Biochemist: The target is a TraR/DksA family transcriptional regulator from the Parcubacteria group, possibly only one domain of it, and the binder is a nanobody. Both chains are numbered sequentially from their first residue.
Target sequence: MDKKKIKEKLEQERDVLLEQMKDMGKLNAETNEWEATPEELDSPESDENDKADRFEDFEARSSMMRTLEPRLNNILKALKGLNRESFGKCEVCKKDIENARLEANPAAQTCKNHLEN
Starting nanobody: QVQLQESGGGLVQAGGSLRLSCAASEHTDNIVTMGWFRQAPGKEREFVAAINQLAGITYYADSVKGRFTISRDNAKRTQYLQMSSLKPEDTAVYYCAADFLFGNLRRPSDYDYWGQGTQVTVSS

Folding the sequences together gives this model.
Amino acid sequence: MDKKKIKEKLEQERDVLLEQMKDMGKLNAETNEWEATPEELDSPESDENDKADRFEDFEARSSMMRTLEPRLNNILKALKGLNRESFGKCEVCKKDIENARLEANPAAQTCKNHLEN
Amino acid sequence: QVQLQESGGGLVQAGGSLRLSCAASEHTDNIVTMGWFRQAPGKEREFVAAINQLAGITYYADSVKGRFTISRDNAKRTQYLQMSSLKPEDTAVYYCAADFLFGNLRRPSDYDYWGQGTQVTVSS
């Protein structure tokens, strides 16, 4: 299996995820958490309907952020692992992760016998 | 293996300027955070500045804000700490550090890789 190909796939997905997450929020460096933000064109409206709509949008952005953040973290861990002798090894059993699994998911941390889910 | 090497330290008079450099070895294109810390004799290592290059954010300790500027030259895999208006209280060994994950930028234990340090001495 080609490390350069896996690296490129990981970097491409990382960049896509970062763009999506930056569009919906920002990183709080002190907490190491991405935080959703309201839309930039926010107006100083006090209308109750406008407040409810913004709260629902904020909740939707927050929910999506919580879905994307774990994937980004796994990609970063995989990129860090490219420089280690443990590259391509299952975290649980230390045996080689199957080539087909790594091709389908370059950020896989476990073999199929120790699925991440 | 990431290896970090600081340079640019030395003796300077109060009010003067220095620019520190931190060069990184191969395998550094995936670094998320580069940071600077300093340690004076008898004190704990303290945060000075950091740059998160994925999020595009720079951070500074209050004691250096407005006087120090962190920047990075990606082509040379080098980061810089430009220090101006130096004070005797800035005298310390300065270390660069690197992390591959989103961690607490101000906490030394969150950084995986460290340089050997460069001495900065500011005389009155």
The structures here are modelled, and "better" or "worse" reflects predicted interface quality, not an affinity anyone has measured, so whether any of these designs really binds is unknown.

Biochemist: Take the starting design as the parent. The first variant puts serine in place of Asn30, in CDR1, and phenylalanine in place of Leu54, in CDR2. What were the old residues doing, and what happens?

Structural biologist: In the parent, the binder's Asn30 hydrogen-bonds to the target's Arg14 and packs against Leu79. Leu54 packs against the target's Leu18, while its backbone hydrogen-bonds to Lys22. The pair is predicted to be harmless: the variant ranks level with the parent, which stays as it was. Ser30 makes only loose contact with the target, but Phe54 reaches Arg14 as well as Leu18 and keeps the backbone bond. The larger aromatic ring may offset what the shorter serine gives up, though the two effects can't be separated here.

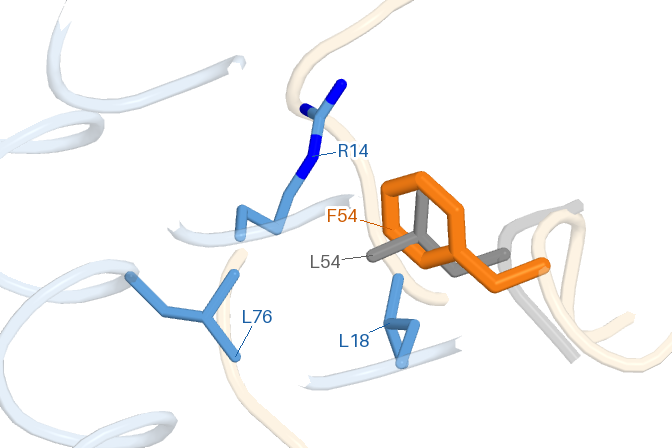
Phenylalanine in place of the binder's Leu54, with the old side chain in gray, the new one in orange and the target's Arg14, Leu18 and Leu76 in blue. Here and below, any dashes link polar atoms that lie close in one sampled model; the text goes by what most predictions agree on, which may be fewer bonds.

Biochemist: Next, from the same parent, tryptophan in place of Asp29, also in CDR1. Does Asp29 touch anything?

Structural biologist: Nothing steadily, although the target's Lys7, Glu11 and Arg14 are in the neighbourhood. The variant ranks worse, so Asp29 stays. The model can't settle on a position for Trp29 against the target. One plausible reason is charge: tryptophan removes an acid from a region that contains basic Lys7 and Arg14.

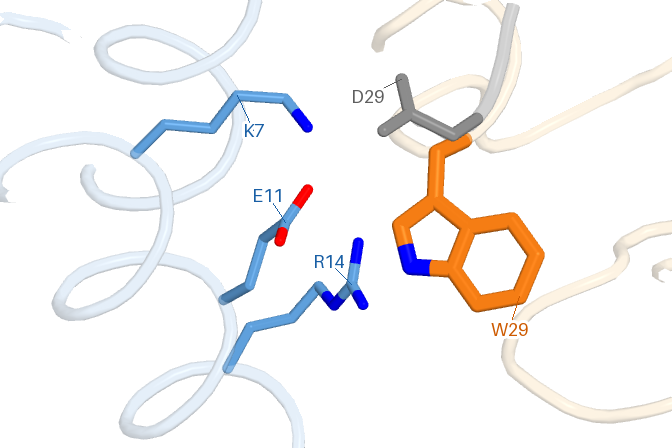
Tryptophan in place of the binder's Asp29, near the target's Lys7, Glu11 and Arg14.

Biochemist: What about a smaller residue there, serine in place of Asp29, together with methionine in place of Phe102 in CDR3?

Structural biologist: Phe102 has much more to lose than Asp29. Its ring packs against the target's Leu27, Trp34, Leu72 and Leu76. This double substitution is predicted to destabilize the complex, and neither change is kept. Neither new side chain is placed with confidence. Serine removes the same negative charge as tryptophan did, and methionine gives up the aromatic ring, but the result doesn't say which matters more.

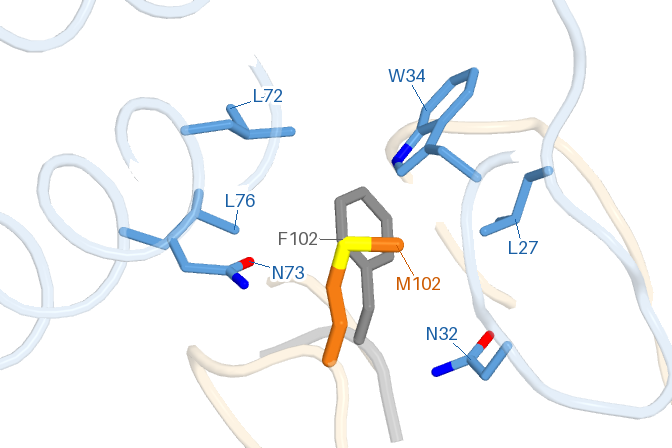
Methionine in place of the binder's Phe102, with the target's Leu27, Asn32, Trp34, Leu72, Asn73 and Leu76.

Biochemist: Then consider position 102 alone, with glutamine in place of Phe102. That puts a polar side chain where the ring packs against those same four target residues.

Structural biologist: This variant ranks better and becomes the new parent, so Gln102 is carried forward. The new side chain hydrogen-bonds to the target's Trp34, and the neighbouring Leu101 now also packs against Lys80. A likely reason is that glutamine's amide can form hydrogen bonds that a phenyl ring cannot, which may repay the lost hydrophobic packing.

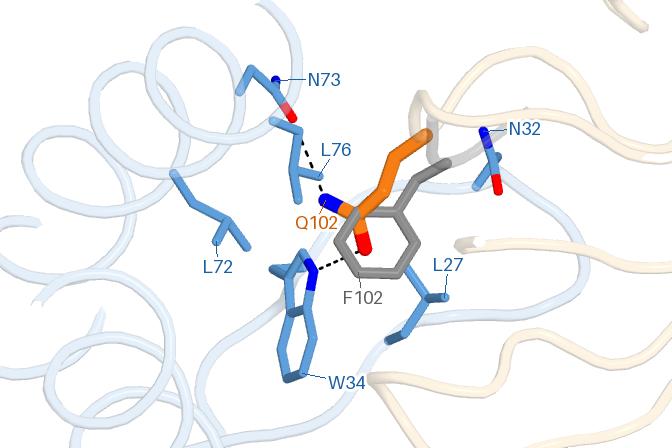
Glutamine in place of the binder's Phe102, with the target's Leu27, Asn32, Trp34, Leu72, Asn73 and Leu76.

Biochemist: On the Gln102 parent, the next variant has tyrosine in place of Ala55 in CDR2 and serine in place of Gly103 in CDR3.

Structural biologist: Ala55 is a small residue packed against the target's Leu27 and Trp34. Gly103 offers its backbone to Asn32 as a hydrogen bond. The pair is predicted to be strongly harmful, and the parent is unchanged. Neither Tyr55 nor Ser103 gets a reliable position. Tyrosine is far bulkier than alanine, so crowding against Leu27 and Trp34 is a reasonable suspicion, but the serine could share the blame.

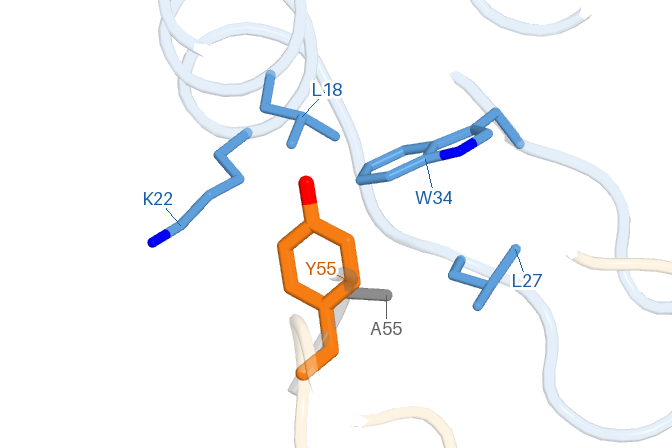
Tyrosine in place of the binder's Ala55, with the target's Leu18, Lys22, Leu27 and Trp34.

Biochemist: Now two more CDR3 substitutions: leucine in place of Phe100, which packs against the target's Lys80, and aspartate in place of Asn104, which has no steady contact.

Structural biologist: Together they are expected to enhance affinity, and both enter the parent alongside Gln102. Leu100 still packs against Lys80, and Asp104 comes loosely near the target's Asn32. Elsewhere, though, Asn30 loses its packing on Leu79 and Tyr59 loses a hydrogen bond to Asn32. On contacts alone the gain is unexplained, and it can't be assigned to either substitution.

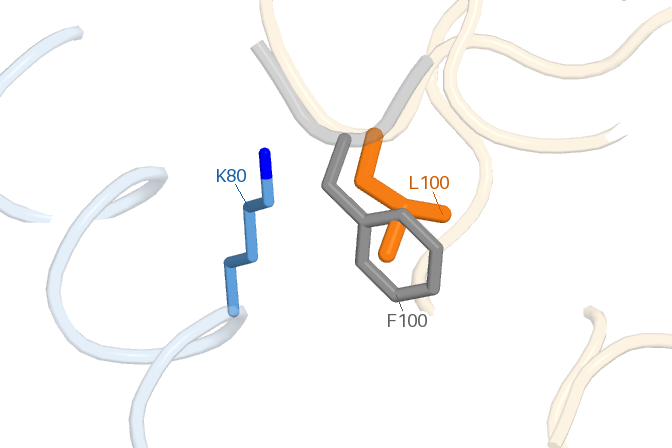
Leucine in place of the binder's Phe100, beside the target's Lys80.

Biochemist: Next is a triple: glutamine in place of Asn30, tryptophan in place of Ile57 in CDR2, and valine in place of Leu105 in CDR3.

Structural biologist: In this parent Asn30 only grazes the target's Leu79, Ile57 packs against Leu27, and Leu105 lies loosely against Asn32. The variant is predicted to bind far more weakly, and none of the three is kept. All three new side chains lack a dependable position. Tryptophan is much larger than isoleucine and may not fit beside Leu27, but a triple can't prove that.

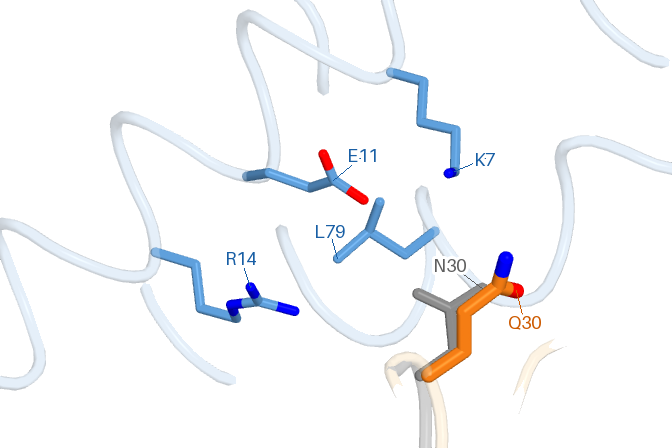
Glutamine in place of the binder's Asn30, with the variant laid onto the earlier design's pose and the target's Lys7, Glu11, Arg14 and Leu79 shown.

Biochemist: A subtler pair follows: isoleucine in place of Leu54 and serine in place of Leu105.

Structural biologist: Leu54 now packs against both Leu18 and Leu76 of the target, with its backbone still bonded to Lys22. Leu105 has only that loose contact with Asn32. Despite the modest chemistry, this variant ranks far worse and is dropped. Ile54 keeps every listed contact of Leu54, and Ser105 still brushes Asn32. The losses appear at Gln102: its backbone bond to Asn32, its side-chain bond to Asn73 and its packing on Leu76. Those losses may account for part of the fall, but which substitution causes them is unclear.

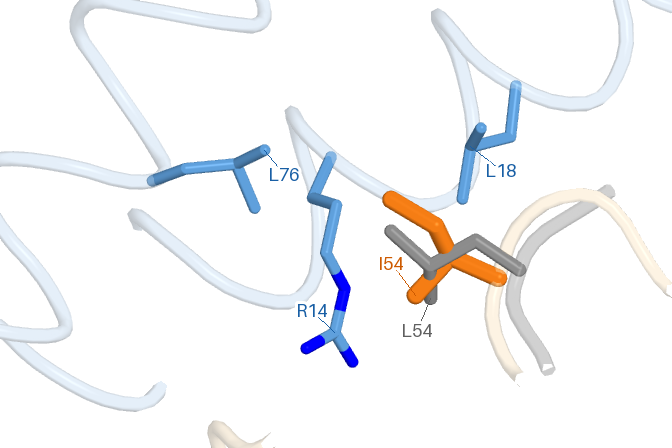
Isoleucine in place of the binder's Leu54, with the target's Arg14, Leu18 and Leu76.

Biochemist: Then serine in place of Asn30, this time by itself. Asn30 merely grazes Leu79 in this parent.

Structural biologist: Even so, the single substitution is predicted to be severely harmful, and Asn30 stays. Ser30 has no trustworthy placement. So slight an old contact doesn't explain so large a drop.

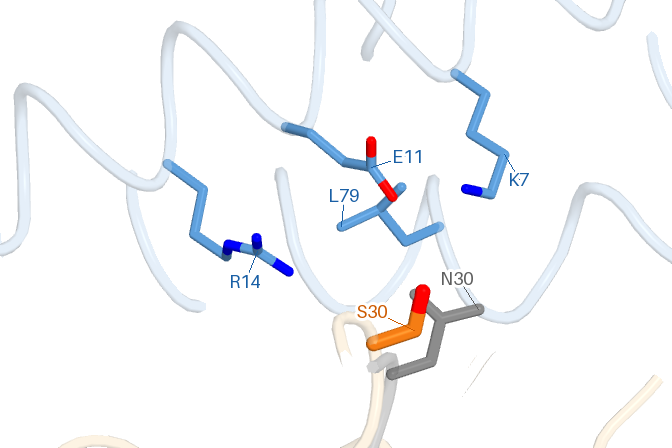
Serine in place of the binder's Asn30, with the target's Lys7, Glu11, Arg14 and Leu79.

Biochemist: Two charged residues change next: threonine in place of Asp29 and tyrosine in place of Arg106, in CDR3.

Structural biologist: Asp29 touches the target's Arg14 only lightly. Arg106 is better engaged, with its side chain forming a salt bridge to Glu30 and a hydrogen bond to that residue's backbone. The double is predicted to destabilize the complex strongly, so both charged residues remain. Thr29 and Tyr106 are both poorly defined in the model. Tyrosine has no positive charge to pair with Glu30, a likely part of the problem, while threonine also removes the acid at 29.

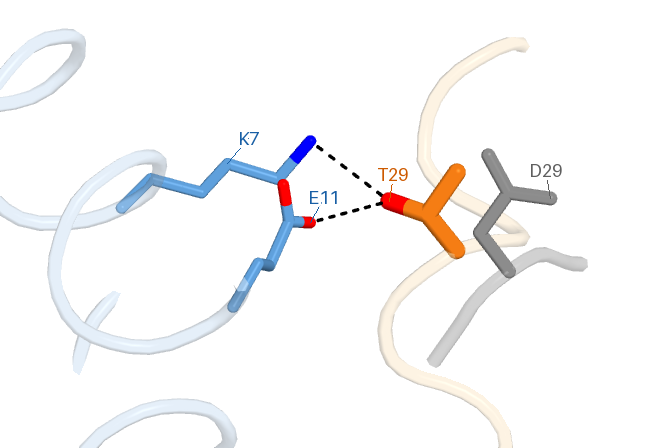
Threonine in place of the binder's Asp29, with the target's Lys7 and Glu11.

Biochemist: What about a charge reversal away from direct contact, lysine in place of Asp110 in CDR3?

Structural biologist: Asp110 has no steady target contact, yet the variant ranks worse, and the parent holds. Lys110 doesn't touch the target either. Tyr59 gains a hydrogen bond to Asn32, while Gln102 loses its backbone bond to that same residue. This exchange doesn't clearly explain the result.

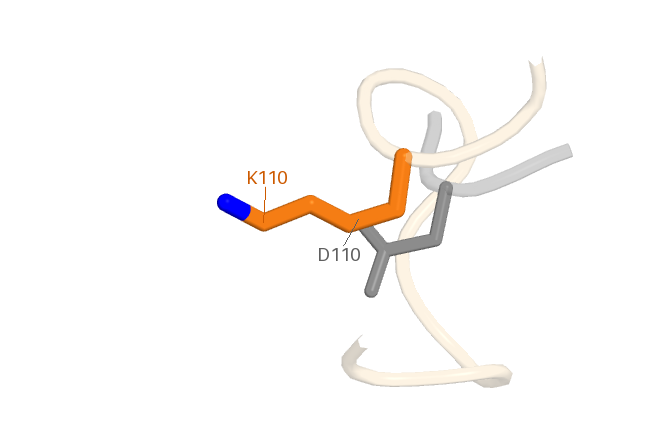
Lysine in place of the binder's Asp110, with no target residue close enough to be drawn.

Biochemist: Another triple: leucine in place of Val32 in CDR1, tyrosine in place of Leu54, and tryptophan in place of Ile57.

Structural biologist: All three old residues sit on hydrophobic parts of the target: Val32 on Leu76, Leu54 on Leu18 and Leu76, and Ile57 on Leu27. Leu54 also supplies the backbone bond to Lys22. Affinity is expected to fall sharply, and none is carried forward. No new side chain is positioned with confidence. Each replacement is larger than the original, so overcrowding is a fair inference, without singling one out.

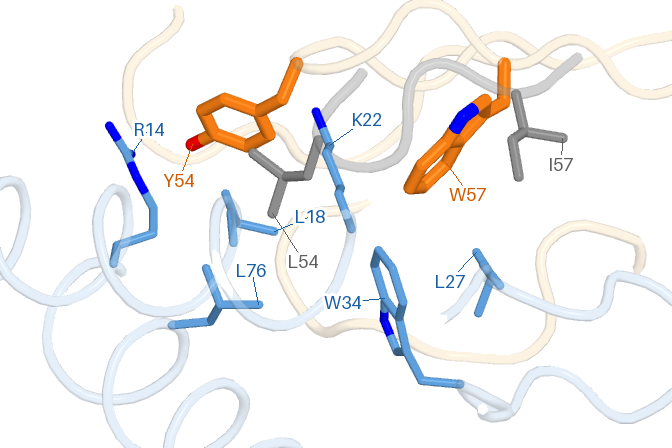
Tyrosine in place of Leu54 and tryptophan in place of Ile57 in the binder, laid onto the earlier design's pose, with the target's Arg14, Leu18, Lys22, Leu27, Trp34 and Leu76.

Biochemist: Now leucine in place of Gln53 in CDR2, valine in place of Ile57, and aspartate in place of Gly103.

Structural biologist: Gln53 has no steady contact, Ile57 packs against the target's Leu27, and Gly103 makes its backbone bond to Asn32. This trio is predicted to be helpful, and all three join the parent. Val57 packs against Ala29 as well as Leu27, and Asp103 preserves the backbone bond. Tyr59 now packs against and hydrogen-bonds to Asn32, and Asn30 regains Leu79, although Gln102 loses its backbone bond to Asn32. Valine is smaller but still hydrophobic, which suits Leu27 and Ala29; how much each substitution contributes remains open.

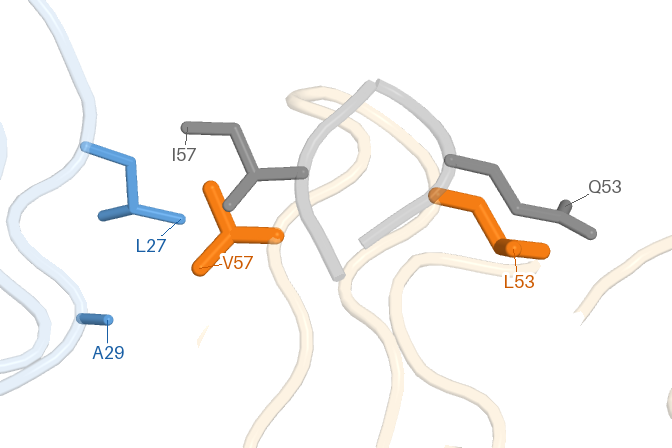
Valine in place of Ile57 and leucine in place of Gln53 in the binder, with the target's Leu27 and Ala29.

Biochemist: On that updated parent, serine replaces Ala55, which still packs against Leu27 and Trp34.

Structural biologist: The variant ranks far worse, and Ala55 is retained. Ser55 has no well-defined position. Here the substitution stands alone, so the effect belongs to it. Serine is slightly larger and more polar than alanine, and either property could be unwelcome beside Leu27 and Trp34.

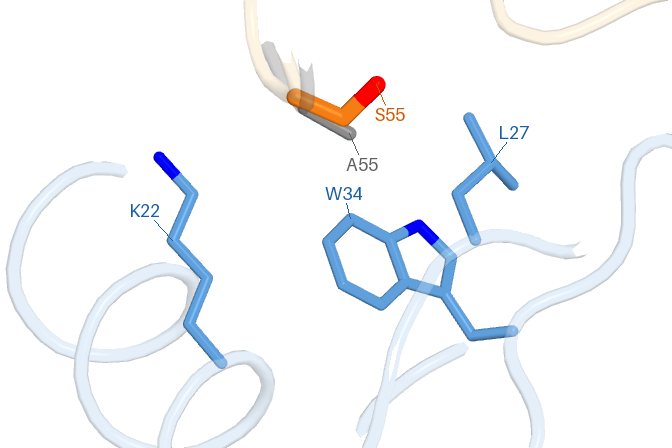
Serine in place of the binder's Ala55, with the target's Lys22, Leu27 and Trp34.

Biochemist: Lysine in place of Asp110 comes up again, now on the newer parent. Asp110 still has no steady contact.

Structural biologist: This time it is predicted to be neutral, and Asp110 stays by default. Lys110 makes no steady contact either. The same substitution ranked worse on the earlier parent, so its effect seems to depend on the surrounding design, for reasons the contacts don't reveal.

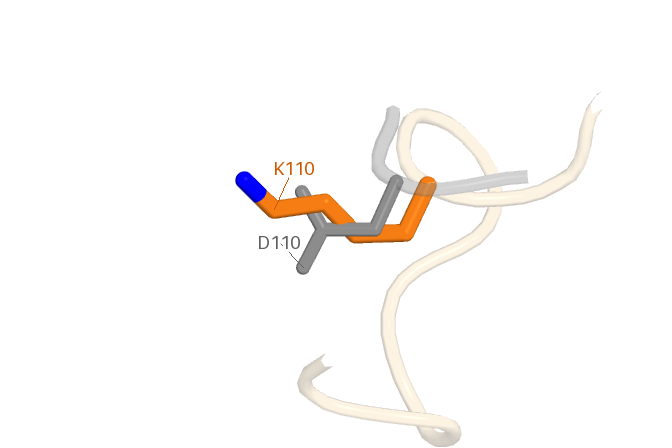
Lysine in place of the binder's Asp110 on the newer parent, with no target residue close enough to be drawn.

Biochemist: Serine in place of Asn30 also returns, now paired with proline in place of Leu105. Asn30 packs against Leu79 in this parent, and Leu105 only brushes Asn32.

Structural biologist: The pair is predicted to stabilize the complex, and both substitutions are carried forward. Ser30 hydrogen-bonds to the target's Glu11, while Pro105 still just brushes Asn32. Nearby, Thr28 and Asp29 each bond to Asn83, and Asp29 forms a salt bridge with Arg84. Against that, Tyr59 loses its packing on Asn32, and Gln102 loses its bond to Asn73 and its packing on Leu76. The new polar contacts around CDR1 plausibly outweigh those losses, but the credit belongs to the pair.

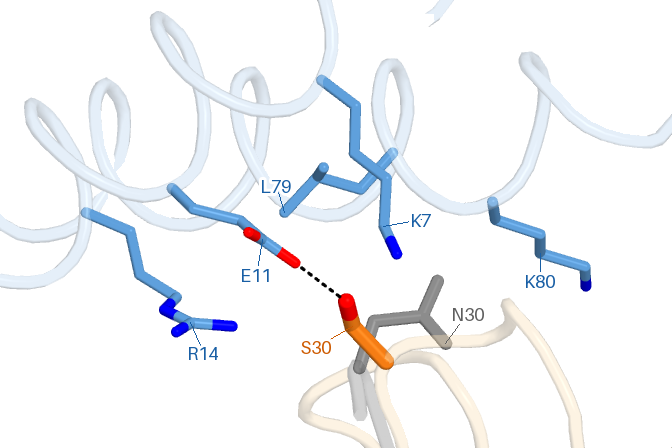
Serine in place of the binder's Asn30 on the newer parent, with the target's Lys7, Glu11, Arg14, Leu79 and Lys80.

Biochemist: With Asp29 now bonded to Asn83 and Arg84, what does glutamate in its place do?

Structural biologist: It makes no real difference to the ranking, so the parent keeps Asp29. Glu29 retains the salt bridge with Arg84 but not the bond to Asn83, and the binder's Tyr113 loses a hydrogen bond to Arg84. Keeping the negative charge may be what makes this substitution tolerable.

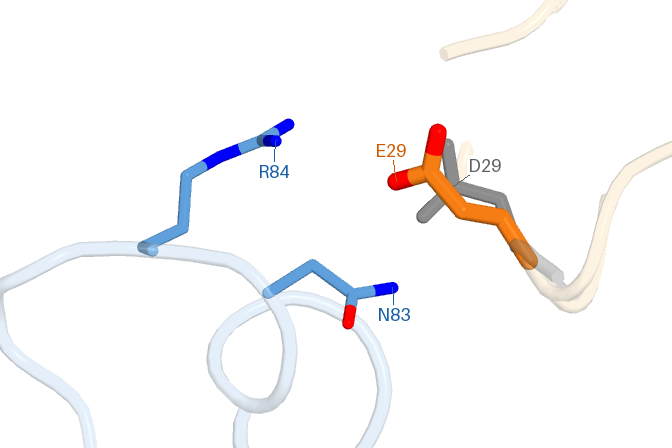
Glutamate in place of the binder's Asp29, with the target's Asn83 and Arg84.

Biochemist: Which design is the overall best, then?

Structural biologist: The one with Ser30 and Pro105 added. It ranks far better than the starting design, though the confidence in its modelled interface is only moderate. It also carries Leu53, Val57, Leu100, Gln102, Asp103 and Asp104.
Final nanobody: QVQLQESGGGLVQAGGSLRLSCAASEHTDSIVTMGWFRQAPGKEREFVAAINLLAGVTYYADSVKGRFTISRDNAKRTQYLQMSSLKPEDTAVYYCAADLLQDDPRRPSDYDYWGQGTQVTVSS

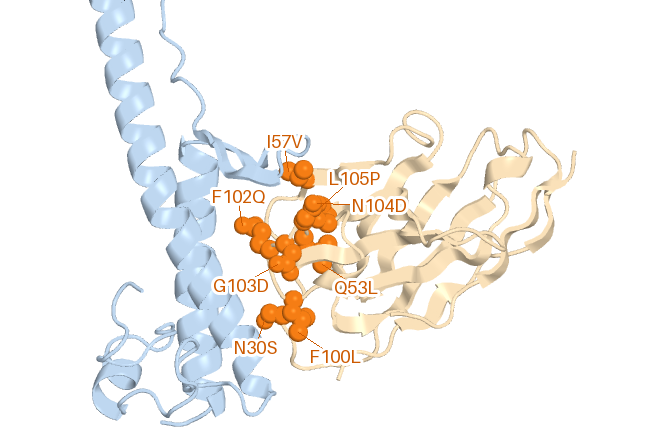
The whole final complex, with the target in pale blue, the binder in pale orange and the side chains that differ from the start as orange spheres.

Biochemist: So what do the predictions say this target wants from a binder?

Structural biologist: They favor a compact hydrophobic center with polar and charged contacts around it. In CDR2, keep alanine at 55: serine alone is heavily penalized, and tyrosine fails in a pair. Leucine at 54 is the safest choice against Leu18 and Leu76, since phenylalanine is merely neutral in a pair, and isoleucine and tyrosine appear only in poor combinations. At 57, a modest hydrophobic residue suits Leu27; valine appears in a favorable trio, tryptophan in two very poor triples.

Biochemist: And the polar positions?

Structural biologist: Glutamine at 102 has the clearest support, because it improves the ranking by itself and bonds to Trp34. An acid at 29 is favored, as aspartate and glutamate rank alike, while tryptophan alone is worse and serine and threonine occur only in losing pairs. Arg106 looks worth keeping for its polar contacts with the loop at Ala29 and Glu30, though its only replacement was tested in a pair. Asp112, which forms a salt bridge with Lys80, was never varied.

Biochemist: Where should a designer be most careful?

Structural biologist: At 30 and 105. Serine at 30 is neutral in one pair, very poor alone and favorable alongside Pro105, so it needs testing in context. At 105, valine and serine appear only in poor combinations, and proline only in that favorable pair. Above all, the predictions advise against oversized side chains at 55 and 57, and against giving up the negative charge at 29.